User: The target is a YdbS-like PH domain-containing protein from Paenibacillus.

Target sequence: MSNSEELVLWEGKPAGISDRLKEKAKLGILNNTTYKITTQRIIIESGLIGKNIEEVELLRVRDLSVKQSLKDKLIGVGSVTVFSDDISNSSVIFEDIQDAHKVKDIIRKAVREEKSAHNISYRENL

Starting antibody Fv, numbered sequentially along each chain: VH: EVQLQESGPGLVQPSQSLSITCTVSGFSLTKYYLHWVRQSPGKGLEWLGVILAGPLAFYNAAFISRLSISKDNSKSQVFFKMNSLQTNDTAIYFCVRYAQGKRDGTYWGQGTLVTVSA VL: DVLMTQTPLSLPVSLGDQASISCRSSQTLLLSSGKTNLEWYLQKPGQSPKLLIYKVSNRISGVPDRFSGSGSGTDFTLKISRVEAADLGVYYCFQRLHIPPTFGGGTKLEIK

Here is the predicted structure of the unmutated complex.
Amino acid sequence: MSNSEELVLWEGKPAGISDRLKEKAKLGILNNTTYKITTQRIIIESGLIGKNIEEVELLRVRDLSVKQSLKDKLIGVGSVTVFSDDISNSSVIFEDIQDAHKVKDIIRKAVREEKSAHNISYRENL
Amino acid sequence: EVQLQESGPGLVQPSQSLSITCTVSGFSLTKYYLHWVRQSPGKGLEWLGVILAGPLAFYNAAFISRLSISKDNSKSQVFFKMNSLQTNDTAIYFCVRYAQGKRDGTYWGQGTLVTVSA
Amino acid sequence: DVLMTQTPLSLPVSLGDQASISCRSSQTLLLSSGKTNLEWYLQKPGQSPKLLIYKVSNRISGVPDRFSGSGSGTDFTLKISRVEAADLGVYYCFQRLHIPPTFGGGTKLEIK
Repeated sequence: MSNSEELVLWEGKPAGISDRLKEKAKLGILNNTTYKITTQRIIIESGLIGKNIEEVELLRVRDLSVKQSLKDKLIGVGSVTVFSDDISNSSVIFEDIQDAHKVKDIIRKAVREEKSAHNISYRENL
Repeated sequence: EVQLQESGPGLVQPSQSLSITCTVSGFSLTKYYLHWVRQSPGKGLEWLGVILAGPLAFYNAAFISRLSISKDNSKSQVFFKMNSLQTNDTAIYFCVRYAQGKRDGTYWGQGTLVTVSA
Repeated sequence: DVLMTQTPLSLPVSLGDQASISCRSSQTLLLSSGKTNLEWYLQKPGQSPKLLIYKVSNRISGVPDRFSGSGSGTDFTLKISRVEAADLGVYYCFQRLHIPPTFGGGTKLEIK
């Protein structure tokens, strides 16, 4: 059984003042969102008490995109959308992060690595 | 038995490049990550980077501009190369395999001393 | 980078004493997932560091039960209930929750 070490490759938080962050504040949600990319998954943790955790396995990622509005360009942030084969959640968004294109590239490389390691493990086990 | 051995140059002049080879046995580089850590009197233990089970490597941001890590799985070797050495890069350099679970061990090489001297 | 601050830097003891080593992180290591990759290592002179404790409080196989790790958030402690000669050396805490992983500055456990 392959039991790969899980290593945090990147972490970040929303950096900009967007309409979505203001909307969350109006709903009583504290701005306590953390994004992480590991060697196995993508993690979004939000909330202060009763935290919500969204996770997407790298093996289920299909595609990535970056979106950056004119306001976002002025403050150097963007959003990365991760599209997955997850039945319950076909996409998740890292909103308002610094260096969004670099973060997208990290996710793409980590996905490629995990899919490659999975194929290697199957052949070695057979 | 799991073993890791670092082989490096010992003495390096300032501005030159450092190459260290970690030779491993008792496990496959296709199943484990290999990390690099150094130890110096001035900064203690510092994590430098990792090469994953595939070819992908990640680096400490402080070193990313001058450090590369690669490997040859068939030779059971991991290659560490760092450019533009200065005297404060004098350290013992280790390759490390961290445990993946509570029944697995963490293994460090014996380390190789690299002295950067004018 | 997450700064790991160990105190004391030097801890002189008599054999049989209790020893307590503190490690404080500049950012919380408490995640809602319940996972905290905070480790303790012992390095004896002329040797590589050896892992003693992983995930705050779990002893590696072969580590005596007189070693105990505890803590959460930003404050972590390693206790040794009855120090033996084999326990002497430098202790390091290490976090793998934030990139890059970082070590504490070390605590030298030595005879008075």

All structures and outcomes discussed here are computed predictions, untested by experiment.

What does light-chain S33K do in the first round?

Advisor: Light-chain Ser33 has no consistent contact with the target. The mutation is predicted to be neutral, so the starting design remains the parent, the best design so far on which each round builds. The lysine only grazes target Ile53 and Glu55, forming no salt bridge.

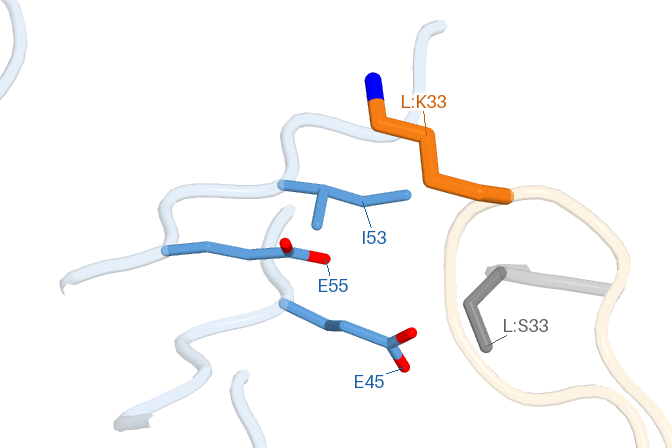
Light-chain S33K, with the old side chain in gray, the new one in orange, and target Glu45, Ile53 and Glu55 in blue. Only one of the repeated predictions is pictured each time, with dashes for its possible hydrogen bonds; the text follows the consensus of the predictions, so the two can differ.

User: What about heavy-chain Y33K with light-chain S32Y?

Advisor: Heavy-chain Tyr33 lies against target Glu5 and Thr39, hydrogen bonding to Thr39 and the Glu5 backbone, while light-chain Ser32 touches target Ile53. The pair is predicted to weaken binding greatly and is dropped. No reliable pose emerges. Lost aromatic packing or crowding by the new tyrosine could be responsible.

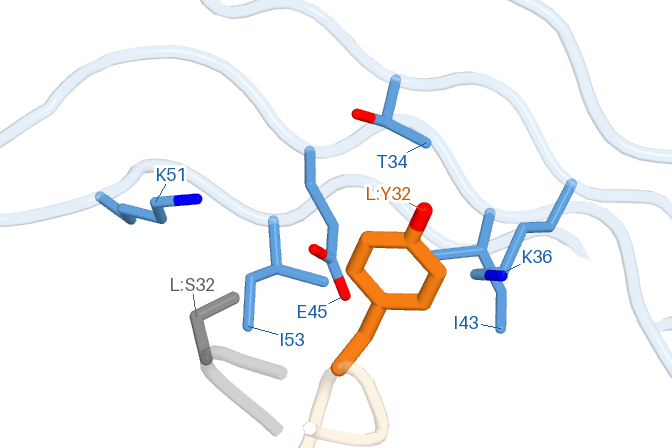
Light-chain S32Y overlaid on the parent's pose, near target Ile43, Glu45 and Ile53.

User: How do heavy-chain L52E and L56R fare together?

Advisor: Both CDR-H2 leucines rest on Glu113 in a target helix, with Leu52 also touching target Thr39 and Leu56 target Lys109. The variant ranks far worse than the parent and cannot be placed with confidence. Each new charge may meet a like one, glutamate near target Glu113 and arginine near Lys109, though their effects cannot be separated.

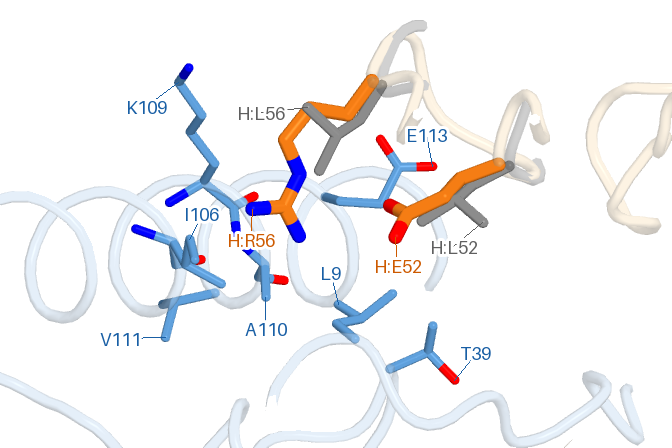
Heavy-chain L52E and L56R overlaid on the parent's pose, near target Thr39, Lys109 and Glu113.

User: And light-chain H98K alone?

Advisor: Light-chain His98, in CDR-L3, contacts target Glu11 and hydrogen bonds to it. Lysine is predicted to impair binding, so histidine stays. The resulting pose is uncertain. Although lysine could pair with a glutamate, it may lack the ring's packing surface or be repelled by nearby target Lys36.

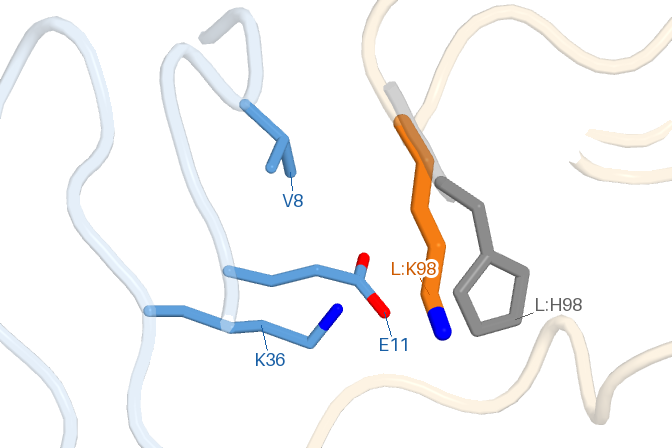
Light-chain H98K overlaid on the parent's pose, with target Val8, Glu11 and Lys36.

User: What happens with heavy-chain T30M and light-chain R96N?

Advisor: Heavy-chain Thr30 only brushes target Glu124, whereas light-chain Arg96 forms a salt bridge with target Glu5. The pair ranks about level with the parent, which is retained. Methionine finds no stable contact, and asparagine lightly touches target Leu7 and Val8. The salt bridge thus seems dispensable, at least in this combination.

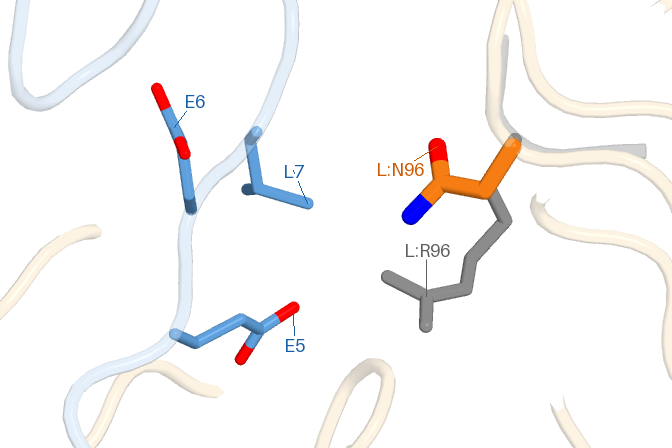
Light-chain R96N beside target Glu5, Glu6 and Leu7.

User: What about heavy-chain Y33V plus A53F?

Advisor: Heavy-chain Tyr33 packs and hydrogen bonds at target Glu5 and Thr39, and the backbone of heavy-chain Ala53 bonds to target Glu113. This variant is expected to be a much weaker binder and is set aside. With no dependable pose, the cause is a guess: valine may be too short to replace the ring, or phenylalanine too bulky beside the helix.

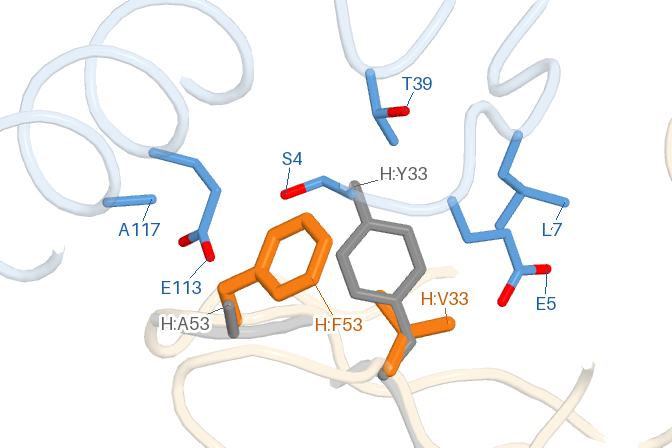
Heavy-chain Y33V and A53F overlaid on the parent's pose, near target Glu5, Thr39, Glu113 and Ala117.

User: How does heavy-chain G54T compare?

Advisor: Heavy-chain Gly54 hydrogen bonds to target Glu113 through its backbone. Threonine ranks worse and is not kept. It preserves that bond and adds packing and another hydrogen bond to Glu113, so the contacts do not explain the result. One possibility is that branching so close to the backbone strains the loop.

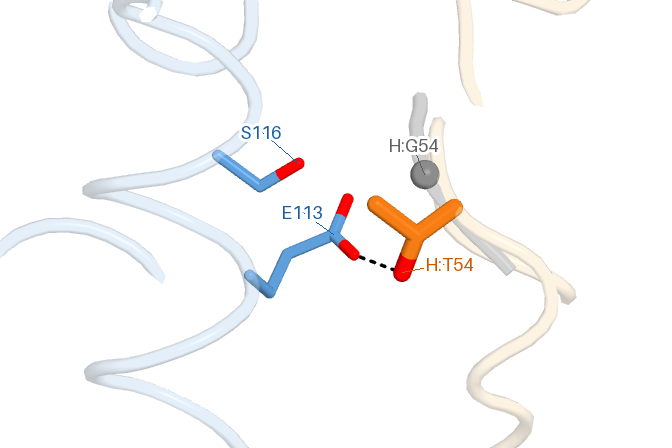
Heavy-chain G54T beside target Glu113 and Ser116.

User: What comes of heavy-chain L56G with light-chain H98N?

Advisor: Heavy-chain Leu56 leans on target Lys109 and Glu113, and light-chain His98 bonds to target Glu11. Together the mutations are predicted to be strongly deleterious, leaving the parent in place. No trustworthy pose is found. Glycine removes the leucine's packing surface and may loosen CDR-H2, but the asparagine could also contribute.

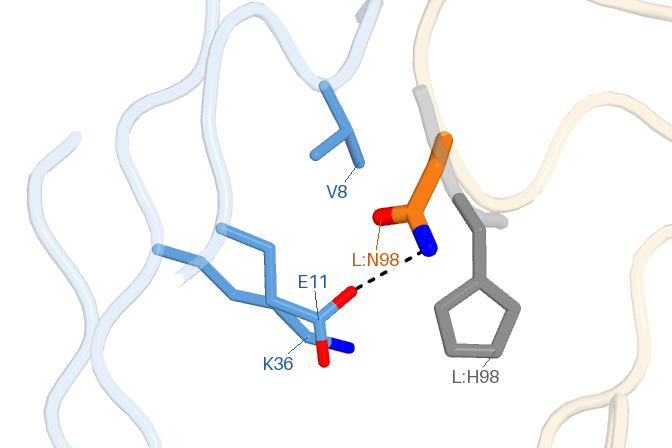
Light-chain H98N with target Val8, Glu11 and Lys36.

User: And heavy-chain Y98E with light-chain R96K?

Advisor: Both original residues meet target Glu5, the tyrosine glancingly and the arginine through its salt bridge. The combination is predicted to impair binding severely and is discarded. Its pose is unresolved. Since losing light-chain Arg96 is tolerated in an earlier round, repulsion between the new glutamate and target Glu5 is a plausible cause, though neither mutation is isolated.

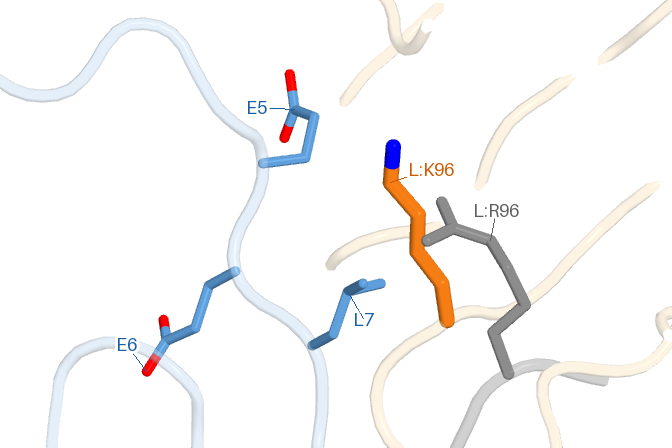
Light-chain R96K with target Glu5, Glu6 and Leu7.

User: What does heavy-chain Q100S do?

Advisor: Heavy-chain Gln100, in CDR-H3, sits against target Asn3 and Ser4. The mutation is predicted to improve binding, and this variant becomes the parent. The serine makes a backbone hydrogen bond to target Ser4 and packs against Glu5. Its smaller side chain probably lets the loop settle closer to the target's N-terminal segment.

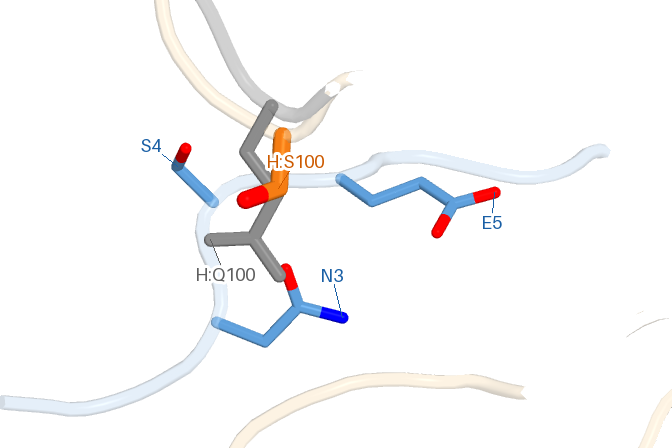
Heavy-chain Q100S beside target Asn3, Ser4 and Glu5.

User: On that parent, what about heavy-chain G54L?

Advisor: Heavy-chain Gly54 still offers its backbone hydrogen bond to target Glu113. Leucine is predicted to be neutral and is not carried forward. It keeps the bond and lies along target Arg112, Glu113 and Ser116, but heavy-chain Tyr33 loses its bond to target Thr39, and heavy-chain Leu56 comes away from Glu113. Gains and losses may cancel. Leucine also branches farther from the backbone than threonine, which might explain why it is tolerated.

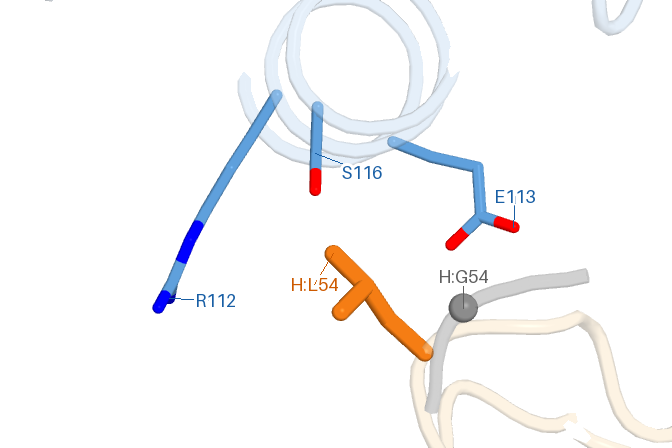
Heavy-chain G54L beside target Arg112, Glu113 and Ser116.

User: How do heavy-chain L52Y and light-chain S32I fare?

Advisor: Heavy-chain Leu52 contacts target Thr39 and Glu113. In this parent, light-chain Ser32 touches target Glu45 and Ile53 and hydrogen bonds to Glu45. The pair ranks far worse and is rejected, with no convincing pose. Tyrosine may overfill the leucine's space, and isoleucine has no hydroxyl to offer Glu45; either could matter.

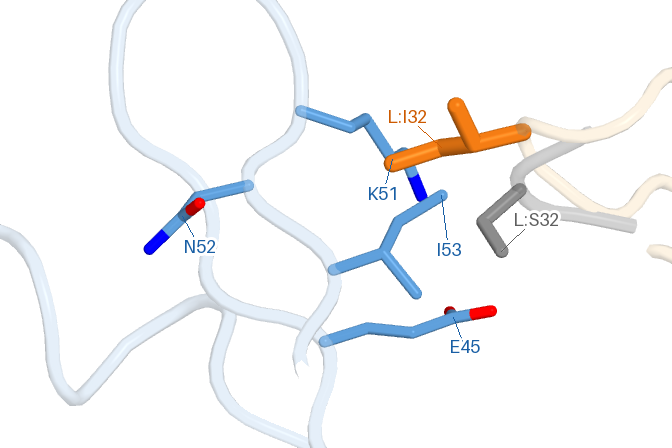
Light-chain S32I overlaid on the parent's pose, near target Glu45, Lys51, Asn52 and Ile53.

User: What about heavy-chain K31I?

Advisor: Heavy-chain Lys31 forms a salt bridge with target Glu124 in the starting design, but in the current parent it merely skims target Asn3. Predicted binding is essentially unchanged, and the parent stands. Isoleucine hydrogen bonds to Asn3 through its backbone, which apparently adds little.

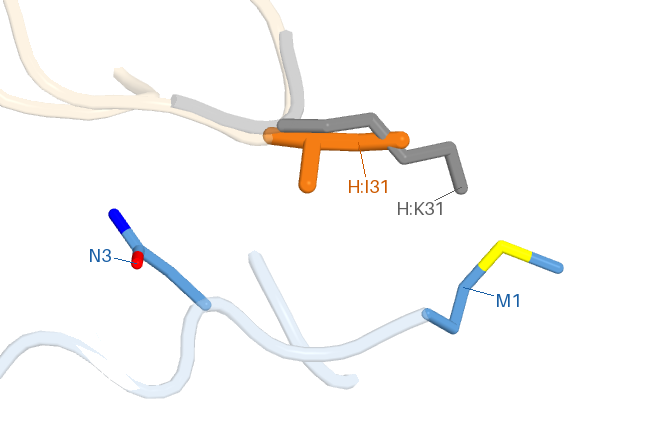
Heavy-chain K31I with target Met1 and Asn3.

User: And heavy-chain K31S?

Advisor: This replaces the same lysine, with its faint contact to target Asn3. The variant ranks about the same, so lysine remains. Serine makes no lasting contact with the target. With charged, hydrophobic and small polar residues faring alike, this side chain seems to matter little.

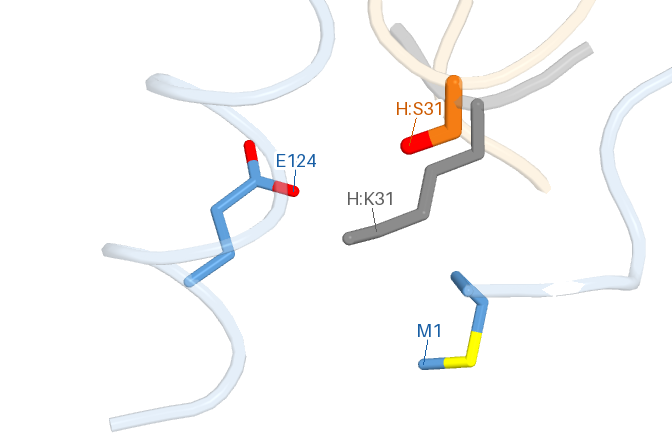
Heavy-chain K31S with target Met1 and Glu124.

User: What happens with heavy-chain Y33N and light-chain I99K?

Advisor: Heavy-chain Tyr33 now packs against target Asn3, Glu5 and Thr39, bonding to Thr39. Light-chain Ile99 lies along target Val8, Leu9, Trp10 and Glu11, with a backbone hydrogen bond to Glu11. The pair is predicted to weaken binding sharply and is not adopted.

Asparagine hydrogen bonds to target Asn3 and Glu5, while lysine touches only Leu9, bonding to its backbone. Light-chain Leu97 loses a backbone bond to target Lys36, although heavy-chain Thr30 and Lys31 gain contacts with target Glu124. The new polar contacts probably cannot repay the packing lost at both mutated sites.

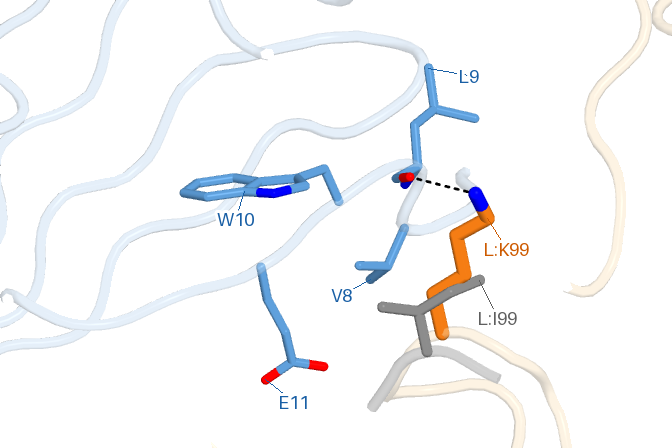
Light-chain I99K beside target Val8, Leu9, Trp10 and Glu11.

User: What about heavy-chain F58Y with light-chain H98Y?

Advisor: Heavy-chain Phe58 rests on target Leu9 and Ile106, and light-chain His98 packs and hydrogen bonds at target Glu11. This variant is expected to be a stronger binder and becomes the parent.

The pose shifts, with heavy-chain Tyr58 on target Leu9 and light-chain Tyr98 on target Val8. Light-chain Leu97 gains packing and a backbone-to-backbone hydrogen bond with Val8, and light-chain Ile99 reaches target Leu7. Meanwhile heavy-chain Tyr33 leaves target Thr39, and heavy-chain His35 leaves Leu7. A closer fit of CDR-L3 along this hydrophobic stretch may outweigh those losses, but neither mutation can be credited alone.

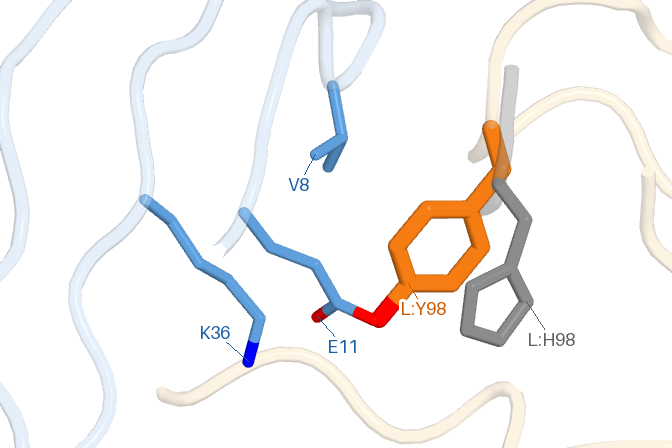
Light-chain H98Y, with the old binder overlaid on the new pose, near target Val8, Glu11 and Lys36.

User: What does heavy-chain Y98F do?

Advisor: Heavy-chain Tyr98 makes only marginal contact with target Glu5. Removing its hydroxyl is predicted to be neutral, so the parent is kept. Phenylalanine touches Glu5 just as lightly, and elsewhere light-chain Leu31 loses its packing against target Lys36. The hydroxyl appears to contribute little.

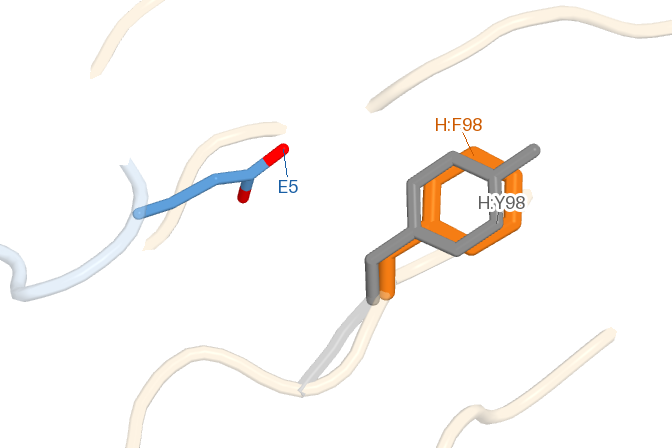
Heavy-chain Y98F beside target Glu5.

User: Which design ranks best overall?

Advisor: The one carrying heavy-chain F58Y and Q100S with light-chain H98Y. It ranks far better than the start, and its interface is predicted with moderate confidence.

Final design: VH: EVQLQESGPGLVQPSQSLSITCTVSGFSLTKYYLHWVRQSPGKGLEWLGVILAGPLAYYNAAFISRLSISKDNSKSQVFFKMNSLQTNDTAIYFCVRYASGKRDGTYWGQGTLVTVSA VL: DVLMTQTPLSLPVSLGDQASISCRSSQTLLLSSGKTNLEWYLQKPGQSPKLLIYKVSNRISGVPDRFSGSGSGTDFTLKISRVEAADLGVYYCFQRLYIPPTFGGGTKLEIK

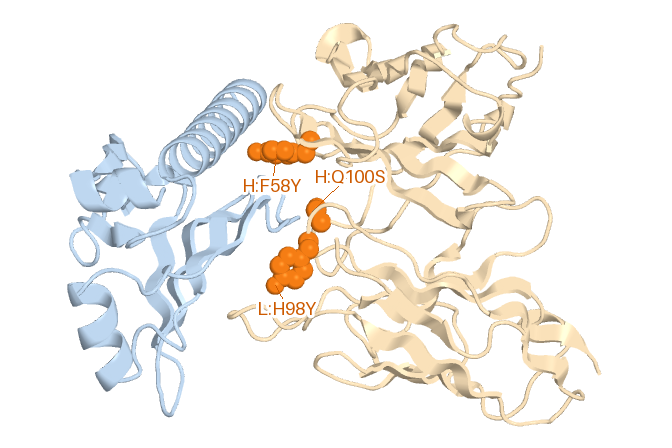
The whole final complex, with the target in pale blue, the binder in pale orange and the side chains that differ from the start as orange spheres.

User: What does this target want from a binder?

Advisor: The predictions favor a close fit along target Asn3 to Leu9. At the polar end, that means a small residue such as serine at heavy-chain 100, an aromatic ring at heavy-chain 33, and heavy-chain His35 hydrogen bonding to target Glu5. Along Leu7 to Leu9, they favor hydrophobic or aromatic side chains: light-chain Leu97, Tyr98 and Ile99 and heavy-chain Tyr58, with the two tyrosines supported only as a pair. Backbone hydrogen bonds from CDR-L3 to target Val8 complete that modelled fit.

Around target Glu113, the predictions favor keeping heavy-chain Leu52 and Leu56 and the CDR-H2 backbone bonds, while the small, polar light-chain Ser32 suits target Glu45. The evidence for these side chains, as for heavy-chain Tyr33 and light-chain Ile99, comes from paired mutations. Heavy-chain 31 looks permissive.

The predictions disfavor threonine at heavy-chain 54 and lysine at light-chain 98. More tentatively, they argue against trading packing residues for charged or much smaller ones, adding large rings at heavy-chain 52 or 53, and placing an acid beside target Glu5.